# Fitting a minibinder to a DUF4440 protein

A phenylalanine juts from a strand of the target, a DUF4440 domain-containing protein from Gammaproteobacteria, beside a helix and nearby loops. A 65-residue minibinder lays its third helix across this site.

Target sequence: MVSHTSKLCLQEAVNAASLQWQDAFNDGDARACAALYEEDAIMHAIPFGIYCGRETIQSFWQQLIKDGFSDITYLNTNIKVINEQQAVLTANWIMNKASGVIHKEMWVKQDDGSVKLSEDHFEAV

Starting binder: QPPGDLSFEEFRAIFREHFQRDFDEEELEDLRELWRELAAAPEGEQAIAFPIARWRFLRILRERQ

Predicted starting complex, target first:
Amino acid sequence: MVSHTSKLCLQEAVNAASLQWQDAFNDGDARACAALYEEDAIMHAIPFGIYCGRETIQSFWQQLIKDGFSDITYLNTNIKVINEQQAVLTANWIMNKASGVIHKEMWVKQDDGSVKLSEDHFEAV
Amino acid sequence: QPPGDLSFEEFRAIFREHFQRDFDEEELEDLRELWRELAAAPEGEQAIAFPIARWRFLRILRERQ
Repeated sequence: MVSHTSKLCLQEAVNAASLQWQDAFNDGDARACAALYEEDAIMHAIPFGIYCGRETIQSFWQQLIKDGFSDITYLNTNIKVINEQQAVLTANWIMNKASGVIHKEMWVKQDDGSVKLSEDHFEAV
Repeated sequence: QPPGDLSFEEFRAIFREHFQRDFDEEELEDLRELWRELAAAPEGEQAIAFPIARWRFLRILRERQ
């Protein structure tokens, strides 16, 4: 059973990490974006493709930044705690030159208490 | 040769097949600019850059509709 306090702590950690990712992207720091993914994370990026592993995910964000995409903001964010170690985030997002949806961000608690993405499933419109 | 070392005509042919049509002169100029940007990318990054360029061109075509 997930306690009320444990659920709130995980939600707060995921919200903070999501904002950290947004700040990193908006700073043009693809390495910092990728640092929020597990080493073997899988990113389903519609319509671009499927990107496996932190290094490849970093390259994707670096390319998008290089192409002039910036100023991402998440809208209507919802964080659902699944268990003591996992939470799912959904949202809409907008950027300077794009918009889309977050179908699923699976955030996983790490041994050091931080959270990282094991799966990122989003769609650009 | 790396996958991203394509002539413009090869690049155009790939896009023509994907979109099931060729492009007018204004559209070709937009496509040529995307091709120049892709050619400037480091060789190891072009596989990631290509799907993004294709998506950007789709959006350009939609905006001209």

Every structure and binding effect here comes from computation, not from a laboratory test. Each candidate is compared with its parent, the best design so far, and all mutations are in the binder.

## I48R

Binder I48 rests against S59, F60 and Q63 on the target's helix. Would I48R help or hurt the interaction?

Prediction: Hurt, and badly. The candidate has no reliable modelled pose. Arginine probably suits this partly nonpolar patch poorly, being long and charged.

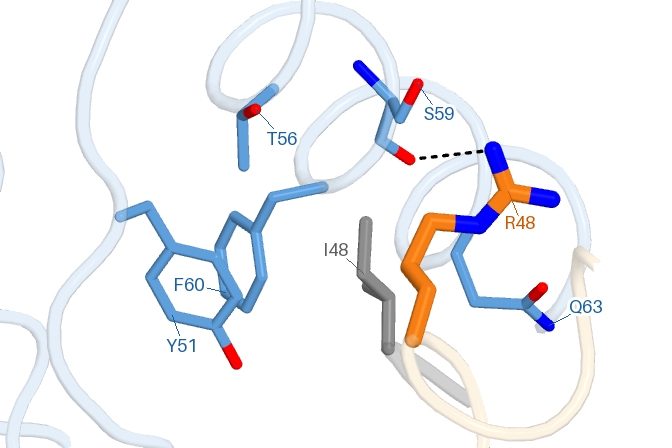
I48R beside target Y51, T56, S59, F60 and Q63, with the old side chain gray, the new one orange and target residues blue. The close-ups each come from a single predicted structure, whose polar contacts are dashed; a bond that most other predictions lack is treated as absent in the text.

## A49P and R59Y

Binder A49 touches target Q63, and binder R59 hydrogen-bonds to the backbone of target K97. True or false: A49P with R59Y changes binding very little.

Prediction: False; binding deteriorates sharply. No trustworthy complex emerges. Proline may distort the helix, and tyrosine may fit poorly by the target's loop, but their effects cannot be separated.

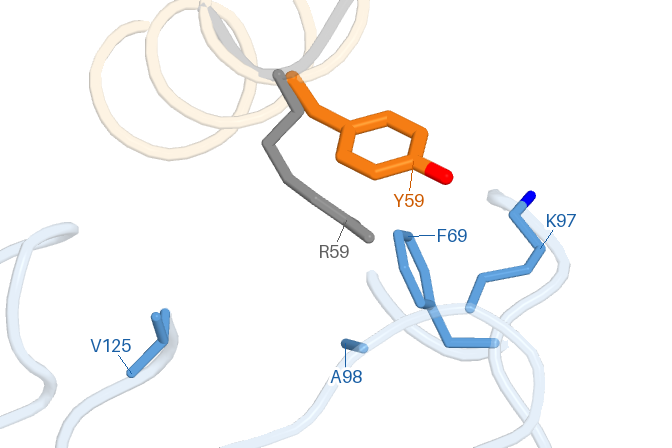
R59Y, overlaid on the parent's pose, near target F69, K97, A98 and V125.

## I48L and A49Q

Binder I48 meets target S59, F60 and Q63, and binder A49 also meets Q63. Is I48L with A49Q affinity-enhancing, affinity-reducing or affinity-neutral?

Prediction: Affinity-reducing. Binder Q49 hydrogen-bonds to target Q63, and binder E45 gains a salt bridge to target K66. However, L48 now lies against target Y51 and S59, leaving F60 and Q63. That lost packing may outweigh the polar gains.

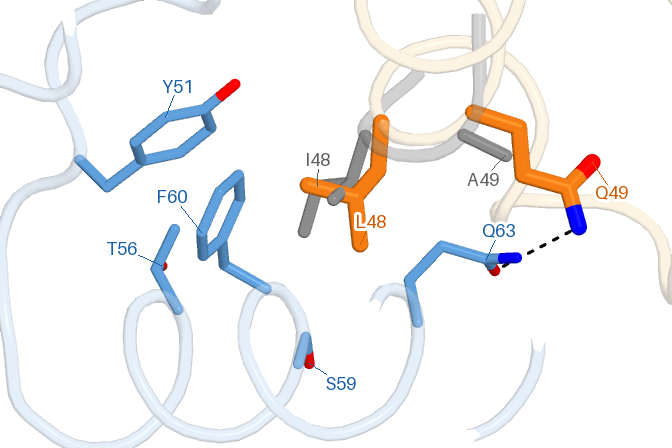
I48L and A49Q with target Y51, T56, S59, F60 and Q63.

## R59A

Binder R59 reaches the backbone of target K97 with a hydrogen bond. Suppose R59A were introduced. What would happen to binding?

Prediction: It would probably weaken greatly. The binder's placement becomes uncertain. As the only mutation, R59A shows that this position matters to the prediction, perhaps because alanine is too short to reach the target's loop.

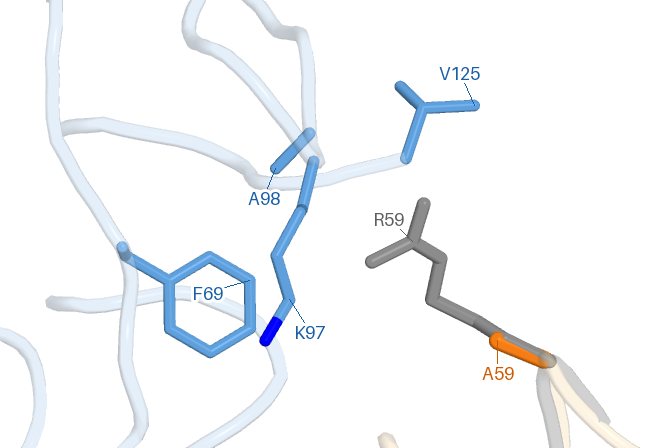
R59A, superimposed on the parent's pose, near target F69, K97, A98 and V125.

## E45D and A49K

Binder E45 only grazes target Q63, while binder A49 sits against it. Does E45D with A49K help or harm binding?

Prediction: It helps. K49 keeps the contact with target Q63, D45 has no lasting partner, and the backbone of binder A47 gains a hydrogen bond to target Y51. The helix may seat better, though neither mutation can take sole credit. Both carry forward into the new parent.

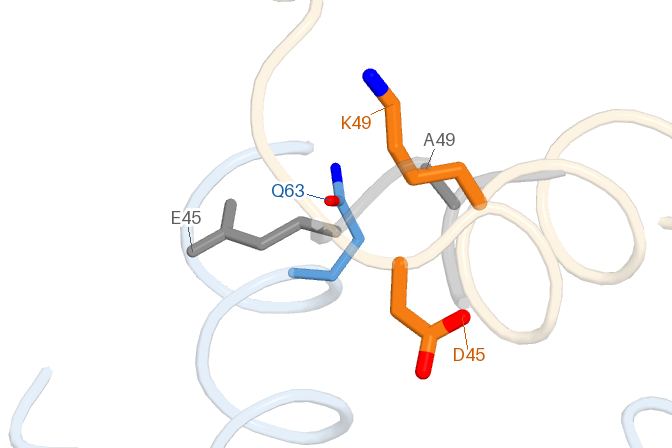
E45D and A49K beside target Q63.

## W55F

Binder W55 nestles among target P47, F48, F69, A98 and A124. Should we expect W55F to leave binding intact or change it?

Prediction: Change it, for the better. F55 keeps those neighbours and adds target V125. Binder I52 picks up target D67, although binder R59 loses its hydrogen bond and binder R56 lies near the like charge of target K97. The smaller ring likely fits this nonpolar pocket more comfortably. F55 joins the parent.

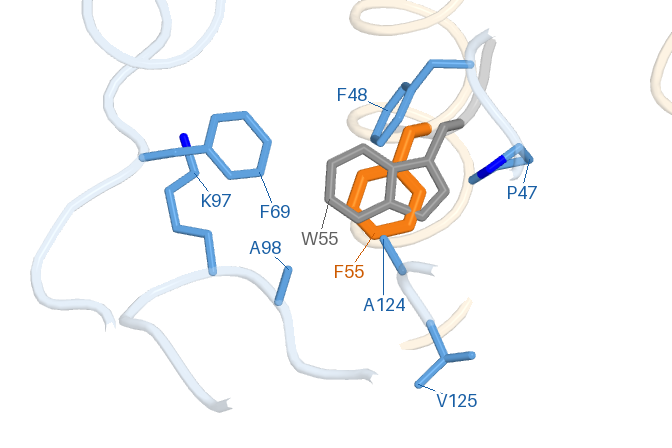
W55F among target P47, F48, F69, K97, A98, A124 and V125.

## F55M and R56F

Binder F55 fills that pocket, while binder R56 leans on target F69 and forms a salt bridge with target D67. Would F55M with R56F help or hurt?

Prediction: Hurt, severely. No dependable pose is found. Flexible methionine may replace a flat ring poorly, and phenylalanine may be unwelcome between the target's charged D67 and K97.

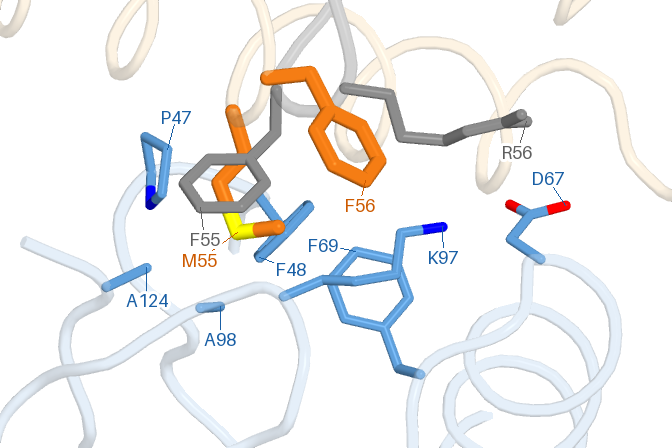
F55M and R56F with target P47, F48, D67, F69, K97, A98 and A124.

## P51Q and R56M

Binder P51 lies against target F48, and binder R56 contacts target D67 and F69. True or false: P51Q with R56M makes little difference to binding.

Prediction: False; binding falls steeply. Both new residues keep these neighbours, but the salt bridge goes, as does binder A47's hydrogen bond to target Y51. Binder R54 and R59 gain hydrogen bonds to the backbones of target P47 and K97, and binder I52 reaches target F69. These mixed changes do not explain so large a drop.

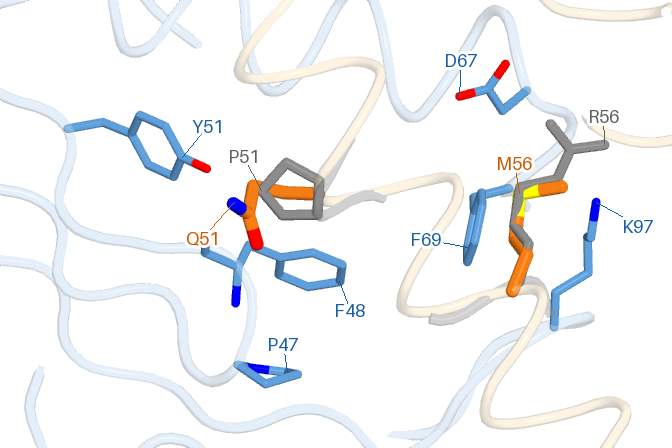
P51Q and R56M near target P47, F48, Y51, D67, F69 and K97.

## R56Q and L58R

Binder R56 pairs with target D67 and touches target F69, but also sits near positive target K97. Binder L58 has no steady contact. Does R56Q with L58R enhance affinity, reduce it or leave it alone?

Prediction: Affinity-enhancing. Q56 stays on target F69, and R58 makes no stable contact. Salt bridges form from binder D45 to target K66 and from binder K49 to target D67. Binder I52 gains target F69, while binder A47 and I48 let go of target Y51.

Removing repulsion near target K97 and freeing D67 for a new partner may explain the gain, though neither mutation is tested alone. This candidate becomes the parent.

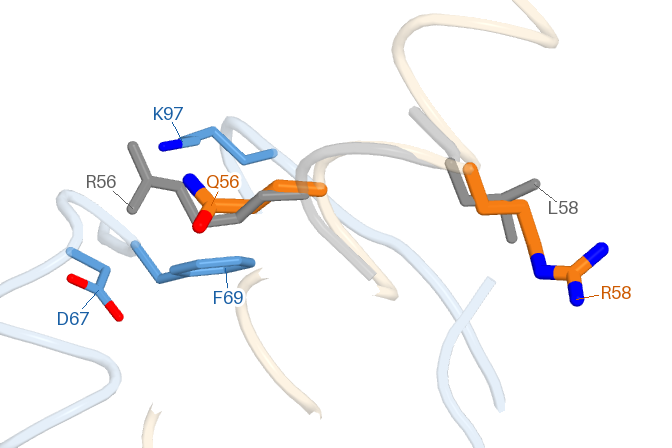
R56Q and L58R with target D67, F69 and K97.

## I52L and R59E

Binder I52 is central, touching target F48, F60, Q63, L64, D67 and F69. Binder R59 lies along target K97 and hydrogen-bonds to its backbone. What would I52L with R59E do to binding?

Prediction: It would probably become much weaker. The pose is no longer reliable. Leucine branches differently and may misfit the crowded centre, while glutamate cannot donate a hydrogen bond to a backbone carbonyl. Either could be responsible.

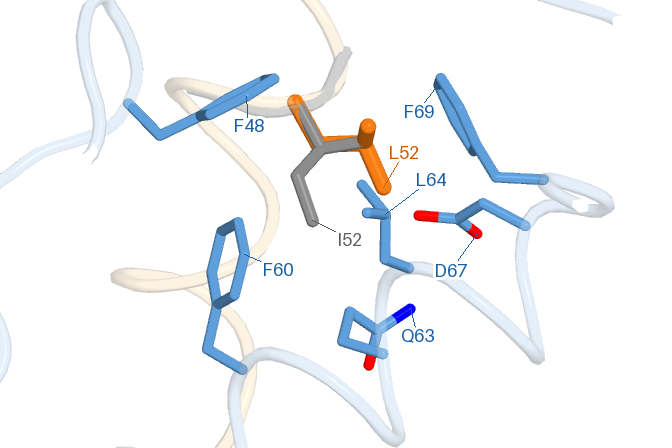
I52L, laid onto the parent's pose, among target F48, F60, Q63, L64, D67 and F69.

## K49R

Binder K49 rests on target Q63 and pairs with target D67. Does K49R help or harm binding?

Prediction: It harms. R49 still touches target Q63, but its salt bridge is gone, as is the one from binder D45 to target K66. Binder A47 and I48 return to target Y51, and binder Q56 hydrogen-bonds to target K97. The charge is unchanged, so arginine's bulkier tip probably favors a seating that forfeits both bridges.

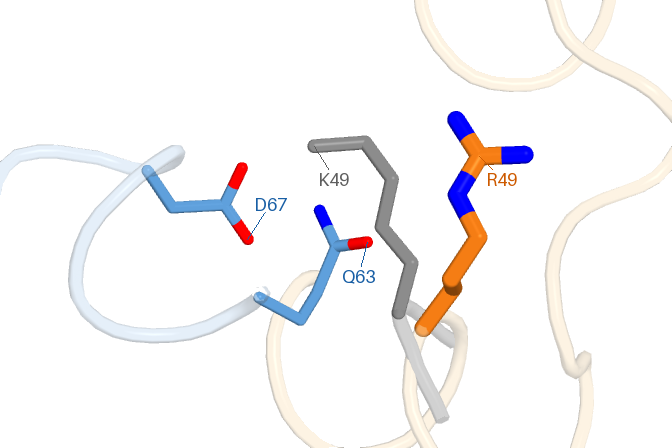
K49R beside target Q63 and D67.

## I52L and F55Y

Binder I52 and F55 both contact target F48 and F69, with I52 extending toward target F60 and F55 toward target V125. Should we expect I52L with F55Y to preserve binding or change it?

Prediction: Change it, much for the worse. No convincing complex forms. Tyrosine may push a hydroxyl into nonpolar surroundings, but I52L again shares the suspicion.

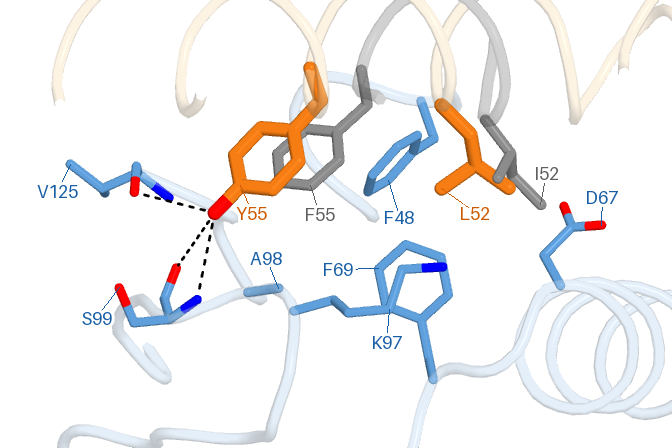
I52L and F55Y with target F48, D67, F69, K97, A98, S99 and V125.

## P51A and F55L

Binder P51 touches target F48, which also lines the pocket around binder F55. Would P51A with F55L help or hurt?

Prediction: Hurt, by a wide margin. The modelled placement is unreliable. Both replacements are smaller and plausibly leave target F48 poorly covered, so hydrophobicity alone may not suffice.

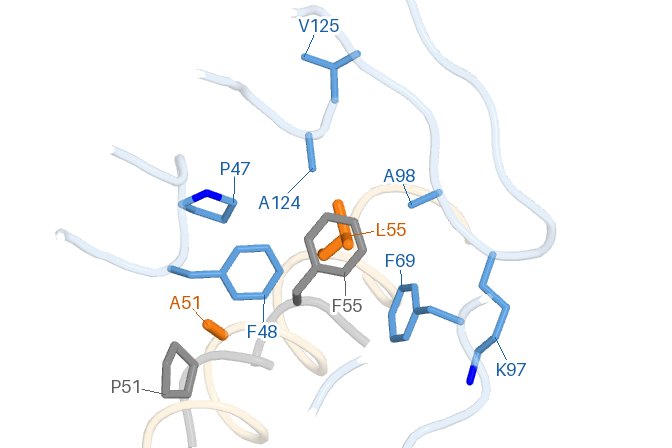
P51A and F55L among target P47, F48, F69, K97, A98, A124 and V125.

## D45S and I52M

Binder D45 pairs with target K66, and binder I52 sits among target F48, F60, L64 and their neighbours. True or false: D45S with I52M barely alters binding.

Prediction: False; binding worsens greatly. There is no credible pose to inspect. Serine cannot form a salt bridge, and methionine lacks isoleucine's compact branching; either or both may matter.

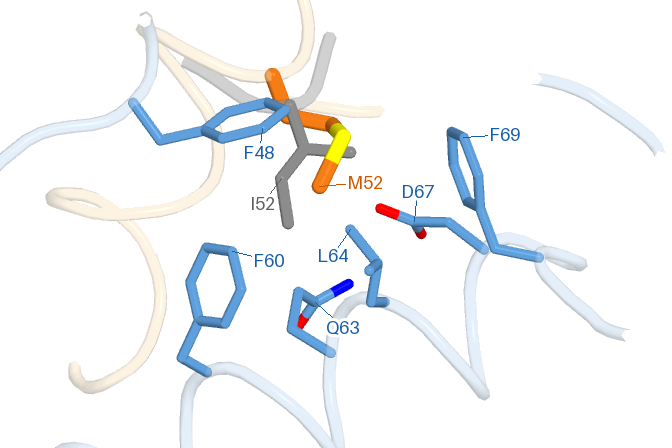
I52M among target F48, F60, Q63, L64, D67 and F69.

## R59Q

Binder R59 contacts target K97 and hydrogen-bonds to its backbone. Is R59Q affinity-enhancing, affinity-reducing or affinity-neutral?

Prediction: About affinity-neutral. Q59 only brushes target K97 and V125. Binder F55 loses target V125, while binder R58 gains a hydrogen bond to the backbone of target A124, which may compensate. Arginine thus seems replaceable by a fairly long polar residue, although alanine fares badly in an earlier parent. The parent keeps R59.

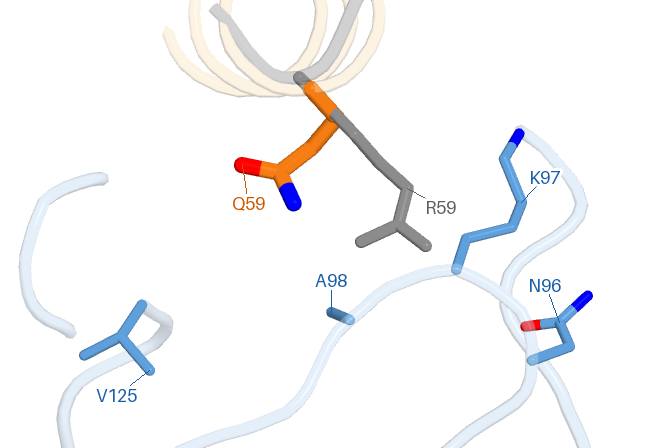
R59Q near target N96, K97, A98 and V125.

## Q56M

Binder Q56 rests against target F69. Suppose Q56M were introduced. What would happen to binding?

Prediction: It would probably weaken substantially. M56 touches target D67 as well as F69, and binder A47 and I48 regain target Y51, but the salt bridges from binder D45 and K49 both disappear. Methionine may crowd target D67 without offering a polar partner, which would also fit the result for P51Q with R56M.

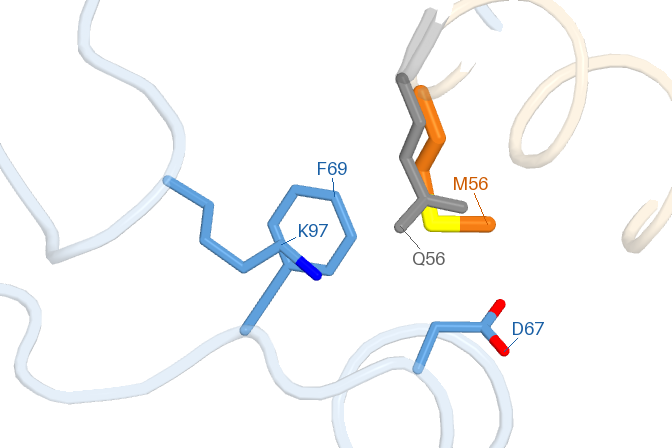
Q56M beside target D67, F69 and K97.

## What this target wants

The best design carries E45D, A49K, W55F, R56Q and L58R. It is predicted to bind far better than the start, with a confidently modelled interface.

Final binder: QPPGDLSFEEFRAIFREHFQRDFDEEELEDLRELWRELAAAPEGDQAIKFPIARFQFRRILRERQ

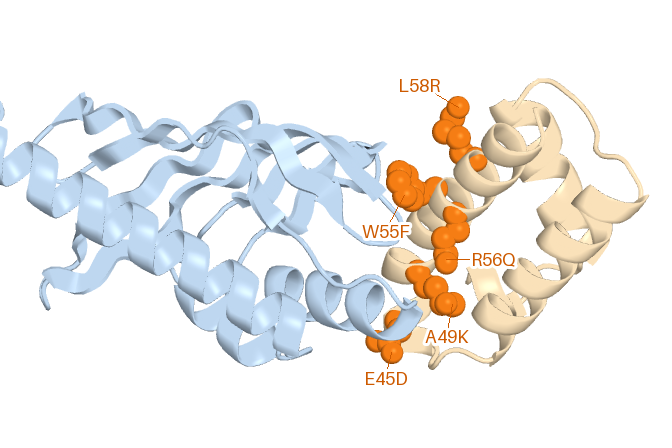
The final complex, with the target pale blue, the binder pale orange and side chains that differ from the start as orange spheres.

The predictions favor a closely fitted nonpolar core on the binder's third helix: I48 against target F60, P51 against target F48, I52 between target F48, F60, L64 and F69, and F55 in the pocket running from target P47 to V125. Phenylalanine outperforms tryptophan at binder position 55. The evidence for P51 and I52 is less direct, since they change only alongside other residues.

Around that core, the predictions favor polar side chains: binder D45 facing target K66, binder K49 facing target D67, neutral Q56 beside target F69, and arginine or glutamine at position 59 near target K97.

In the binder, they argue against arginine at 48 or 49, methionine at 56 and alanine at 59. Even conservative swaps in the core call for caution, and extra contacts need not mean stronger predicted binding.